Nanobody design against methyltransferase-like protein 9 from Diaphorina citri

The target is methyltransferase-like protein 9 from Diaphorina citri, and the sequence used here may be one domain of the full protein.

Target sequence: MFVISTQQFEALLGAAFLSRPGLRLIDLGAGDGATTRKMAPFFERIYATEISRPMKWILDKSGYTVLDLAEWQSHKYDVIACLNLLDRCESPIQLLTEVKGALVPNGRVLIALSLPYAPYVESSK

The binder is a nanobody (VHH) of 125 residues. Both chains are numbered sequentially as shown, so binder positions do not follow an antibody numbering scheme.

Starting nanobody: QVQLVESGGGSVQAGGSLRLSCAASGNISSILVMGWFRQGPGKEREGVASIIVATSSAYYTDSVKGRFTISQDNAKNTIYLQMNSLKPEDTAMYFCAGIVRYRNGRFSPDGYDYWGRGTQVTVSS

Predicted starting complex, target first:
Amino acid sequence: MFVISTQQFEALLGAAFLSRPGLRLIDLGAGDGATTRKMAPFFERIYATEISRPMKWILDKSGYTVLDLAEWQSHKYDVIACLNLLDRCESPIQLLTEVKGALVPNGRVLIALSLPYAPYVESSK
Amino acid sequence: QVQLVESGGGSVQAGGSLRLSCAASGNISSILVMGWFRQGPGKEREGVASIIVATSSAYYTDSVKGRFTISQDNAKNTIYLQMNSLKPEDTAMYFCAGIVRYRNGRFSPDGYDYWGRGTQVTVSS
Repeated sequence: MFVISTQQFEALLGAAFLSRPGLRLIDLGAGDGATTRKMAPFFERIYATEISRPMKWILDKSGYTVLDLAEWQSHKYDVIACLNLLDRCESPIQLLTEVKGALVPNGRVLIALSLPYAPYVESSK
Repeated sequence: QVQLVESGGGSVQAGGSLRLSCAASGNISSILVMGWFRQGPGKEREGVASIIVATSSAYYTDSVKGRFTISQDNAKNTIYLQMNSLKPEDTAMYFCAGIVRYRNGRFSPDGYDYWGRGTQVTVSS
């Protein structure tokens, strides 16, 4: 799981960019919102997607706008975070195309990828 | 629980300055954003300034930008509001407030979890 601090997020996106009013964030595959919480204070509107029903409930209880996978592309965002999704996605190129289409002009995308994968995968008990 | 205690209010002539303080105590490690609000006679409570605790990033409403400065001293768990070039329309009860679970809108009173009792600022012409 990728973990980022609020300070690290500011350094990556730029303090000048994050000082602008009215910014909109979506966190794709947000989980329980632990990382979302670190990014949230910079934004006027916070959206999230997540397929897990318990995680959706947690995100909703946190006050974020939880969107279905069919809904999220109907909005435009200043920042799209994709921190825990691309390495588990069936169609990563399609997802990146969708991200590009949902981004405002001069918007930012924060992407995290796993470091080089091991050539062997063992199931755990 | 969090307790917020404001101080530094008083009466001042137009053009003068005041510095408000807000001391935070209790379970304060979870506070993400601190802010100042004010409420004039017969008016709704309105935002003044806010600060992101982790980064010291400061935000202001247009009516006070350039005249007021929010700051924090993390060692004392205290935020400040330096109010310069005061005008009669700045007369209000000033409230310190804190956010533990950041939701949409940094200047929405409904988004703040903890509130102080307020300190009166009166600006005479």

The site is made of helices and loops, with a little strand. On one side, the binder's CDR2 meets target residues T6, Q7, E10, L18 and S19. In the middle is a helical stretch of the target containing R37, A40, P41 and F42, which all three CDRs approach. On the other side, CDR3 reaches target F43, I46 and G63.

None of these nanobodies has been made or assayed, so every structure and every effect on binding is a prediction. Each step makes one replacement in the running best, initially the starting nanobody, and is compared with it.

Step 1. R103Y, in CDR3, scores below the starting design and is dropped. The binder's arginine lies against target G63, whereas the tyrosine settles against A40 and P41, which its neighbor Y102 already touches. Y102 loses both its hydrogen bond to the backbone of target F43 and its contact with I46, and binder Y59 loses its hydrogen bond to the backbone of target L18. A second aromatic ring on this small patch probably disturbs the first.

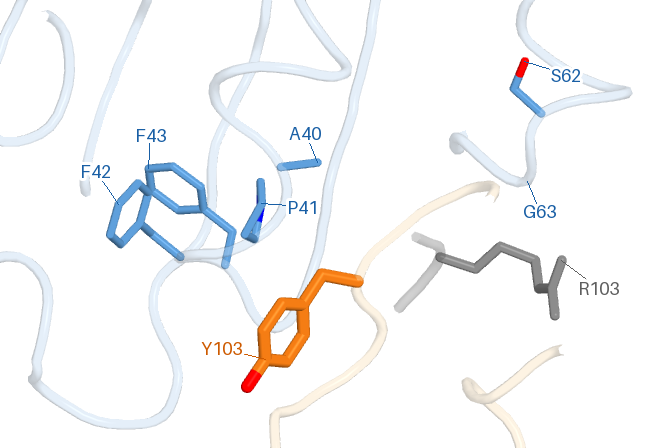
R103Y near target A40, P41 and G63, with the old side chain in gray, the new one in orange and the target's residues in blue. The close-ups each come from a single predicted structure, whose polar contacts are dashed; only those that persist from model to model count as bonds in the text.

Step 2. A54V, in CDR2, scores about level with the starting design, which remains the running best. The alanine touches target T6 and makes a hydrogen bond from its own backbone to Q7. Valine touches both of these helix residues but lacks the hydrogen bond. There seems to be room for a slightly larger nonpolar group, with no net benefit from filling it.

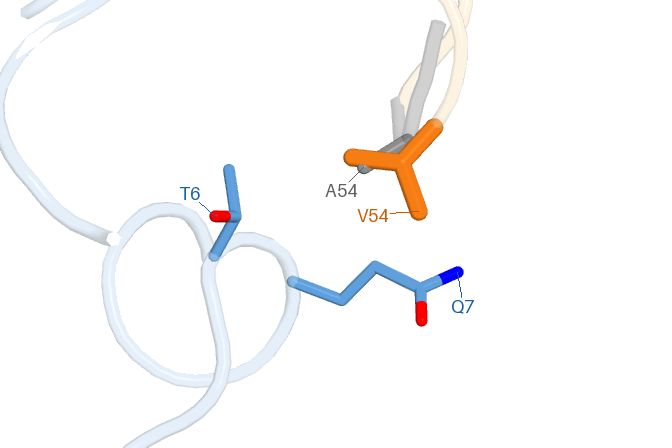
A54V beside target T6 and Q7.

Step 3. R101N, in CDR3, is computed to be favorable and becomes the running best. The arginine only grazes target S62, and the asparagine makes similarly light contact with target R37. The larger change is in the surroundings: the backbones of binder S30 and V100 gain hydrogen bonds to R37, and binder L32 gains contact with target P41. Removing a long, positively charged side chain plausibly lets the target's own arginine settle against CDR1 and CDR3, where backbone carbonyls can accept its hydrogen bonds.

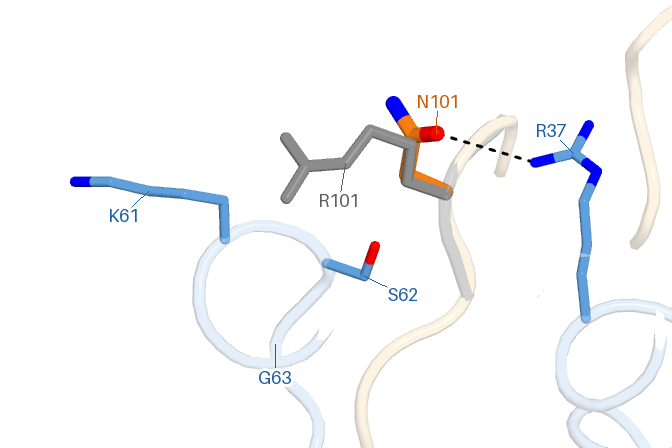
R101N with target R37, K61, S62 and G63.

Step 4. With L32F, in CDR1, the design is far less likely to bind, by the model, and the replacement is discarded. The leucine rests against target R37 and P41. With phenylalanine, the complex has no reliably predicted arrangement, so there are no new contacts to interpret. A rigid ring may be too bulky for the space beside this helix.

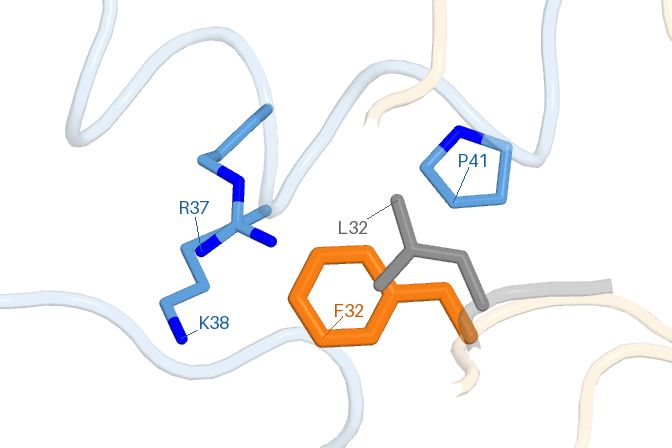
L32F near target R37, K38 and P41.

Step 5. G105I, in CDR3, is greatly inferior by the score and is not kept. The glycine just brushes target E44, and the isoleucine variant cannot be placed on the target with confidence. Glycine allows backbone angles that a branched residue resists, so the replacement may distort the loop between binder Y102 and R106, both of which bond to the target's backbone. It could also simply crowd E44.

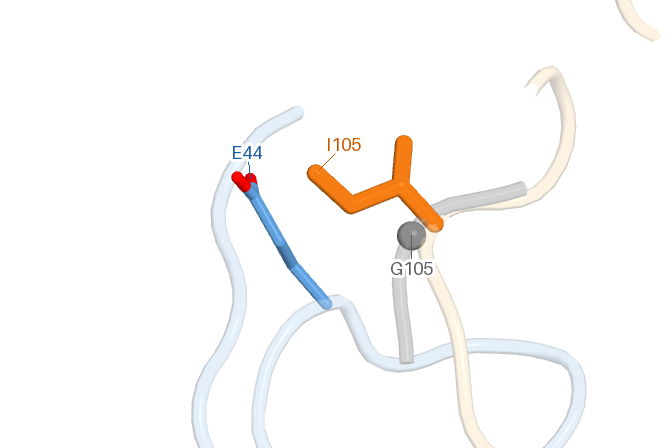
G105I beside target E44.

Step 6. F107L, in CDR3, scores above the running best and is carried forward together with R101N. Neither phenylalanine nor leucine makes a lasting contact with the target, so the contacts do not explain the gain. A smaller hydrophobic residue might change how the loop sits against the rest of the nanobody, but that is conjecture.

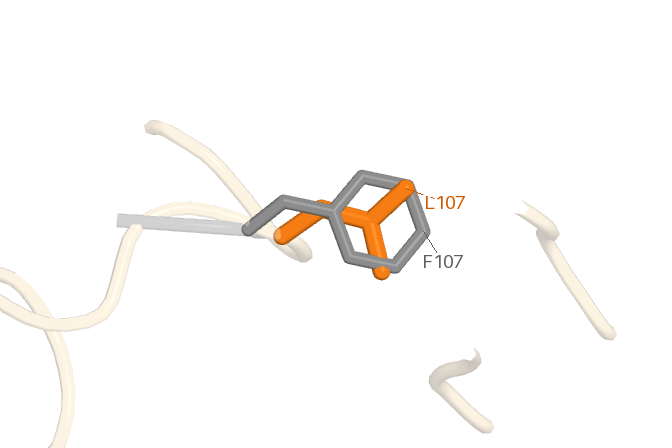
F107L, with no target residue close enough to be drawn.

Step 7. T55L, in CDR2, is computed to be strongly unfavorable, and the threonine stays. It nestles against target T6, Q7 and E10, along one face of a helix. The leucine variant yields no dependable model of the complex. Leucine is longer and has no hydroxyl, so it may be a poor match for a close-fitting spot lined with polar side chains.

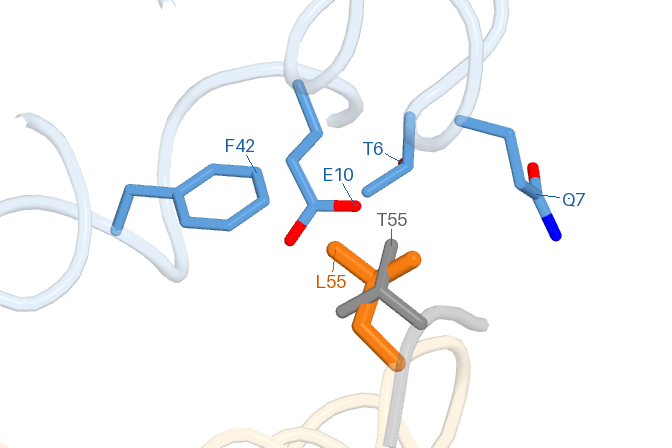
T55L among target T6, Q7, E10 and F42.

Step 8. The score is essentially unchanged by V33I, in CDR1, and the running best keeps its valine. Both side chains lean against target P41. They are nonpolar and branched in the same way, and the extra carbon of isoleucine finds no further partner on the target. The position appears to tolerate this small increase in size.

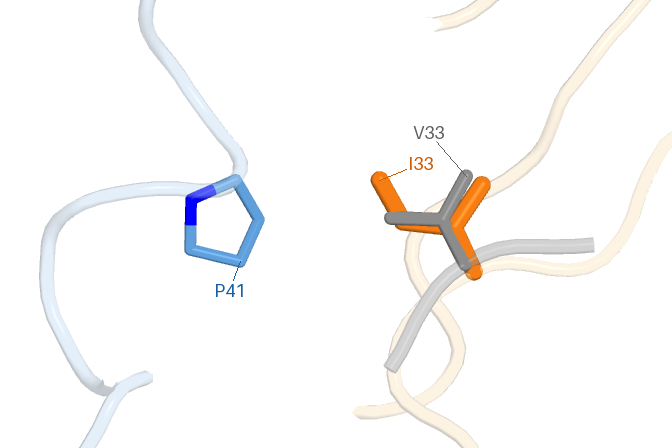
V33I beside target P41.

Step 9. R103N, in CDR3, is inferior to the running best by the score and is set aside. The asparagine retains the arginine's contact with target G63, adds one with Y64 and forms a hydrogen bond to the backbone of S62. Across the interface, however, binder Y59 loses its bond to the backbone of target L18 and its contact with S19. The L18 bond is also lost with tyrosine in step 1, which suggests that arginine at 103 helps the nanobody sit in a way that suits CDR2. Added local contacts need not improve the whole interface.

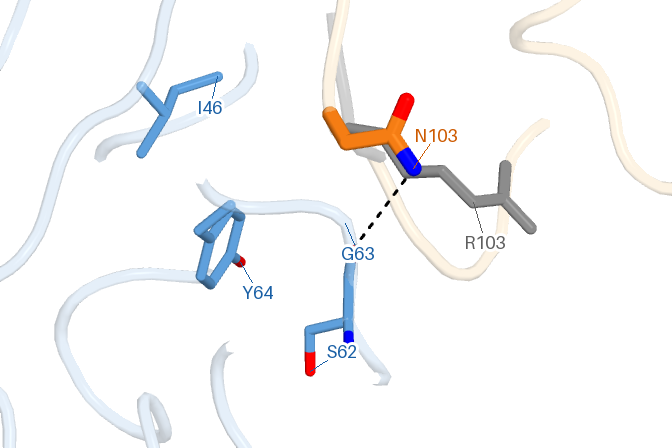
R103N with target I46, S62, G63 and Y64.

Step 10. Y102Q, in CDR3, scores far below the running best and is dropped. The tyrosine covers target A40, P41 and I46 and is hydrogen-bonded to the backbone of F43. Glutamine keeps contact with A40 and reaches Y64, but gives up the rest. Binder R106 also shifts, losing its bond to the backbone of target P41 and gaining bonds to the backbone of L18, S19 and R20. A slim, flexible amide apparently cannot stand in for a broad ring on this nonpolar patch, and the new bonds do not compensate.

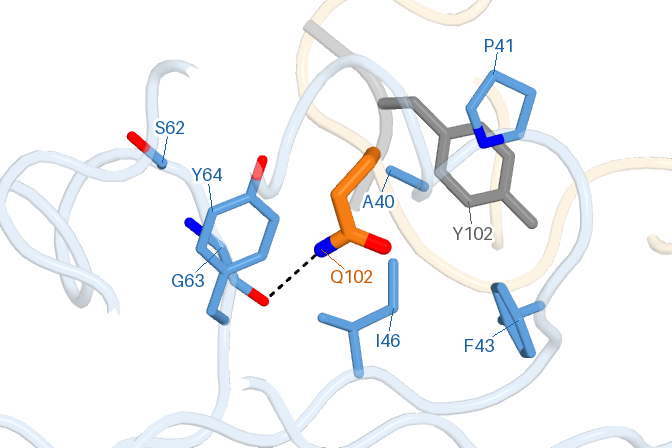
Y102Q with target A40, P41, F43, I46 and Y64.

Step 11. T55I, in CDR2, makes the design much less likely to bind, by the model, and is rejected. Isoleucine still touches target Q7 and E10, but exchanges the threonine's contact with T6 for one with F42. It branches at the same carbon as threonine, so that feature alone is not enough. Together with step 7, this suggests that the position needs a small side chain, a polar one, or both.

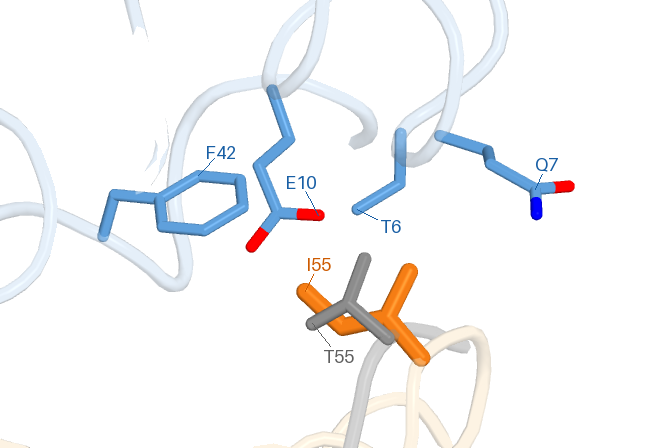
T55I among target T6, Q7, E10 and F42.

Step 12. For G105R, in CDR3, the computed effect is highly unfavorable, so the glycine is retained. Glycine skims target F43 and E44, while arginine skims only E44 and forms no salt bridge despite the opposite charge. Binder R106 gains a bond to the backbone of target L18, and binder Y59 loses its own. Binder V33 also comes away from target P41, and binder R103 from G63. Since a charged and a nonpolar side chain both fare badly here, the loop probably depends on glycine's small size or backbone freedom.

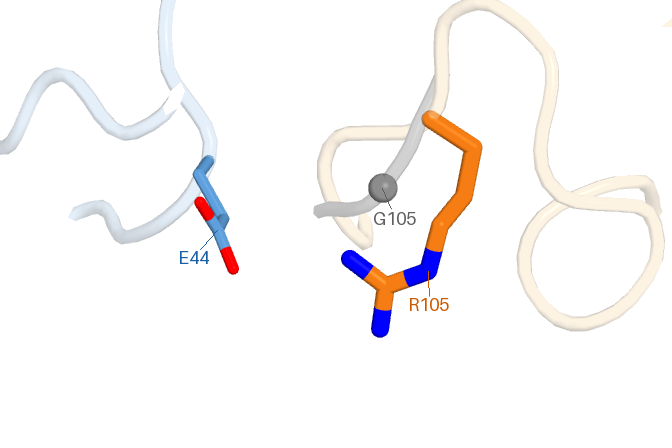
G105R beside target E44.

Step 13. L32F, now made in a design that includes F107L, scores well below the running best by a large margin and is discarded. This time the contacts can be read: the phenylalanine keeps the leucine's contact with target P41 but loses R37. Binder Y59 loses its bond to target L18, and binder R106 trades its bond to the backbone of P41 for bonds to L18 and S19. Binder Y102 gains some contact with target F43. The ring seems to force a rearrangement well beyond CDR1, consistent with the crowding proposed in step 4.

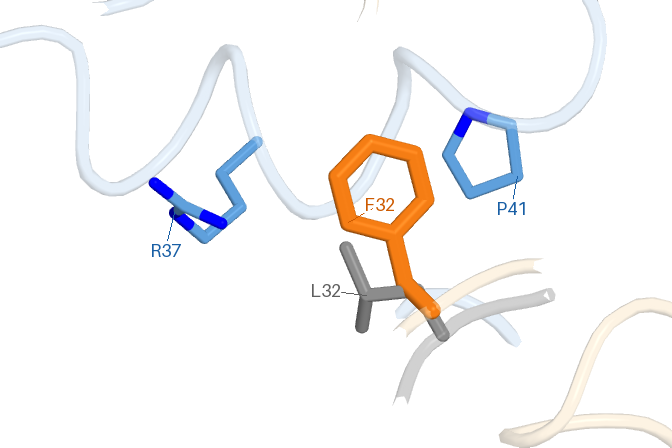
L32F beside target R37 and P41.

Step 14. L32Q, at the same CDR1 position, is superior by the score and joins R101N and F107L in the running best. Like leucine, glutamine lies along target R37, and it adds a hydrogen bond to that residue's backbone. It gives up contact with target P41, as does binder V33. A flexible side chain with a polar tip seems to suit this spot better than either leucine or phenylalanine, with the new bond probably outweighing the lost nonpolar contact.

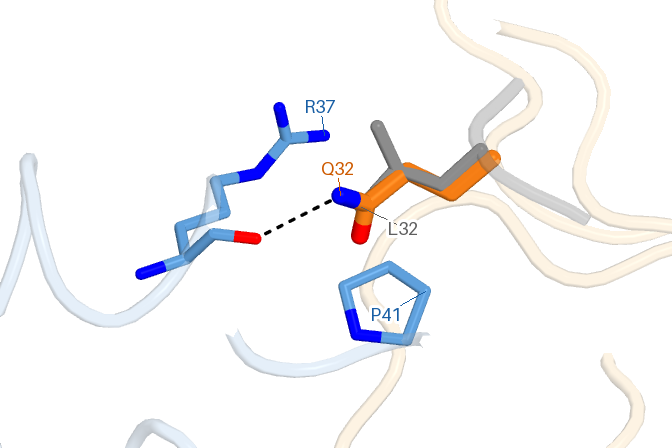
L32Q beside target R37 and P41.

Step 15. N101R, which restores the original CDR3 residue, is computed to be strongly unfavorable, and the asparagine stays. In the running best, N101 forms a hydrogen bond with target R37. Arginine gives this up and lies against target S62 instead. Binder Y59 loses its bond to L18, although the backbone of binder A54 gains one to target Q7. The result agrees with step 3: a short, neutral amide can accept a hydrogen bond from R37, whereas another arginine is likely to repel it.

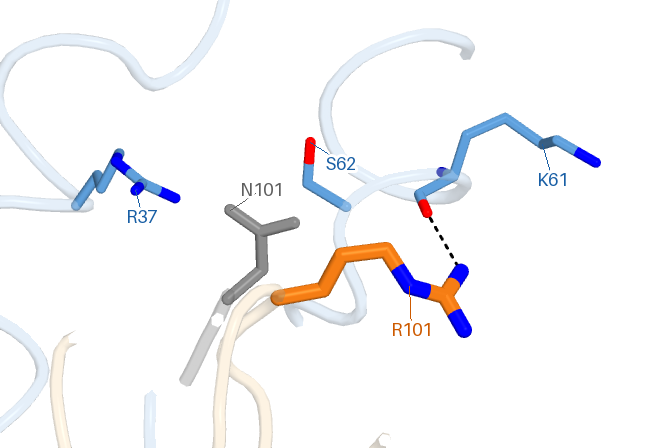
N101R with target R37, K61 and S62.

Step 16. D113N, in CDR3, is computed to be roughly neutral and is not adopted. Neither residue has a persistent contact with the target. Elsewhere, the backbone of binder S30 and binder Q32 gain hydrogen bonds to target R37, and the backbone of A54 gains one to Q7. These bring no clear advantage, and the negative charge at 113 appears to matter little to the interface.

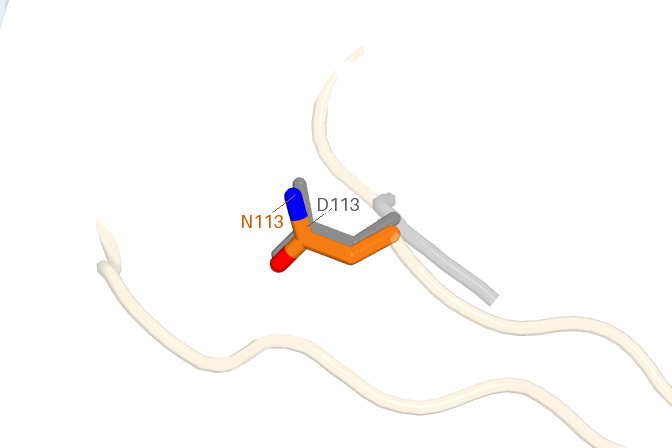
D113N, with no target residue near enough to appear.

Step 17. Y102R, in CDR3, is far inferior by the score, so the tyrosine remains. The arginine abandons target A40, P41 and I46 and the bond to the backbone of F43, leaving only a glancing contact with S62. Binder R106 again moves a bond from target P41 to L18, and binder Y59 loses its bond there. New contacts from binder N104 to target E44 and from the A54 backbone to Q7 do not make up the difference. As in step 10, a flexible polar side chain seems unable to anchor CDR3 on the patch that the ring covers.

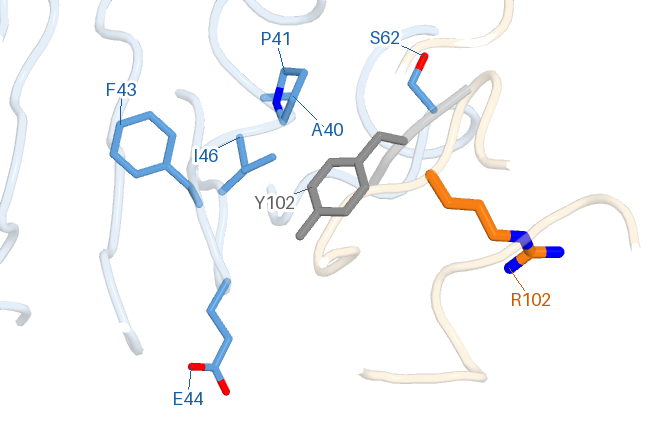
Y102R with target A40, P41, F43, I46 and S62.

Step 18. With V53T, in CDR2, the design is about as likely to bind as before, by the model, and the running best is unchanged. Valine and threonine are similar in shape, and neither holds a contact with the target. The backbone bonds from binder S30 to target R37 and from binder A54 to target Q7 appear here as they do in step 16. Their appearance after unrelated replacements, with no clear benefit, suggests that they are marginal interactions.

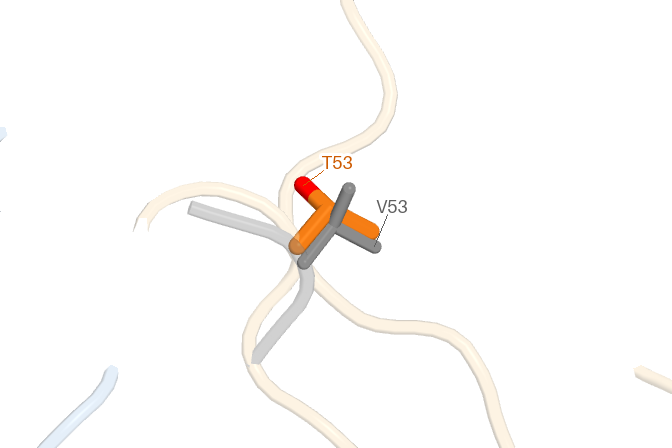
V53T, with no target residue within drawing range.

The best design overall is the one reached in step 14, carrying L32Q, R101N and F107L. It scores far above the starting nanobody, and its interface is predicted with confidence.

Final nanobody: QVQLVESGGGSVQAGGSLRLSCAASGNISSIQVMGWFRQGPGKEREGVASIIVATSSAYYTDSVKGRFTISQDNAKNTIYLQMNSLKPEDTAMYFCAGIVNYRNGRLSPDGYDYWGRGTQVTVSS

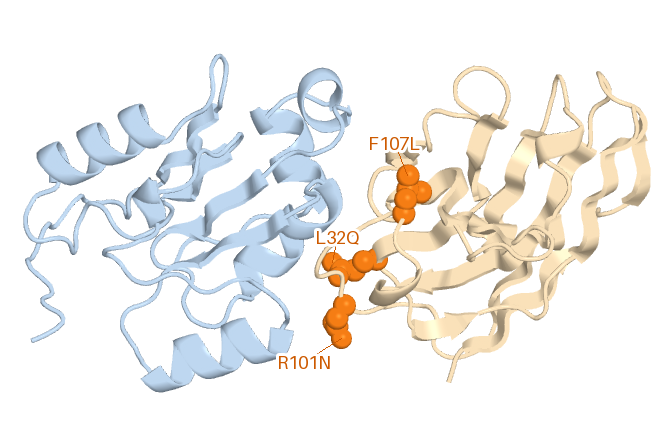
The whole final complex, with the target in pale blue, the binder in pale orange and the side chains that differ from the start as orange spheres.

Around target R37, the predictions favor neutral, polar partners. Binder Q32 bonds to its backbone, while N101 and the backbone of V100 bond to the arginine itself. Phenylalanine at 32 and arginine at 101 are the replacements to avoid there.

On the patch formed by target A40, P41 and I46, the predictions favor tyrosine at binder position 102, which combines a broad ring with a hydrogen bond to the F43 backbone. The rest of that loop does best with arginine at 103, against target G63, and glycine at 105. Leucine is preferred to phenylalanine at 107, for reasons the contacts do not reveal. In the final model, binder R106 bonds to the backbone of target P41 and F42 and forms a salt bridge with E44.

In CDR2, the predictions favor the small, polar T55 against target T6, Q7, E10 and F42, and strongly disfavor leucine or isoleucine there. Binder I52 covers target P41 and F42, S57 bonds to E10, and Y59 bonds to the backbone of L18, although none of these three is varied directly. Conservative replacements at binder positions 33, 53, 54 and 113 make little predicted difference. Replacements that cost Y59 its bond or draw R106 toward target L18 consistently score lower, so the predictions favor keeping both in place, even when a variant offers new contacts elsewhere.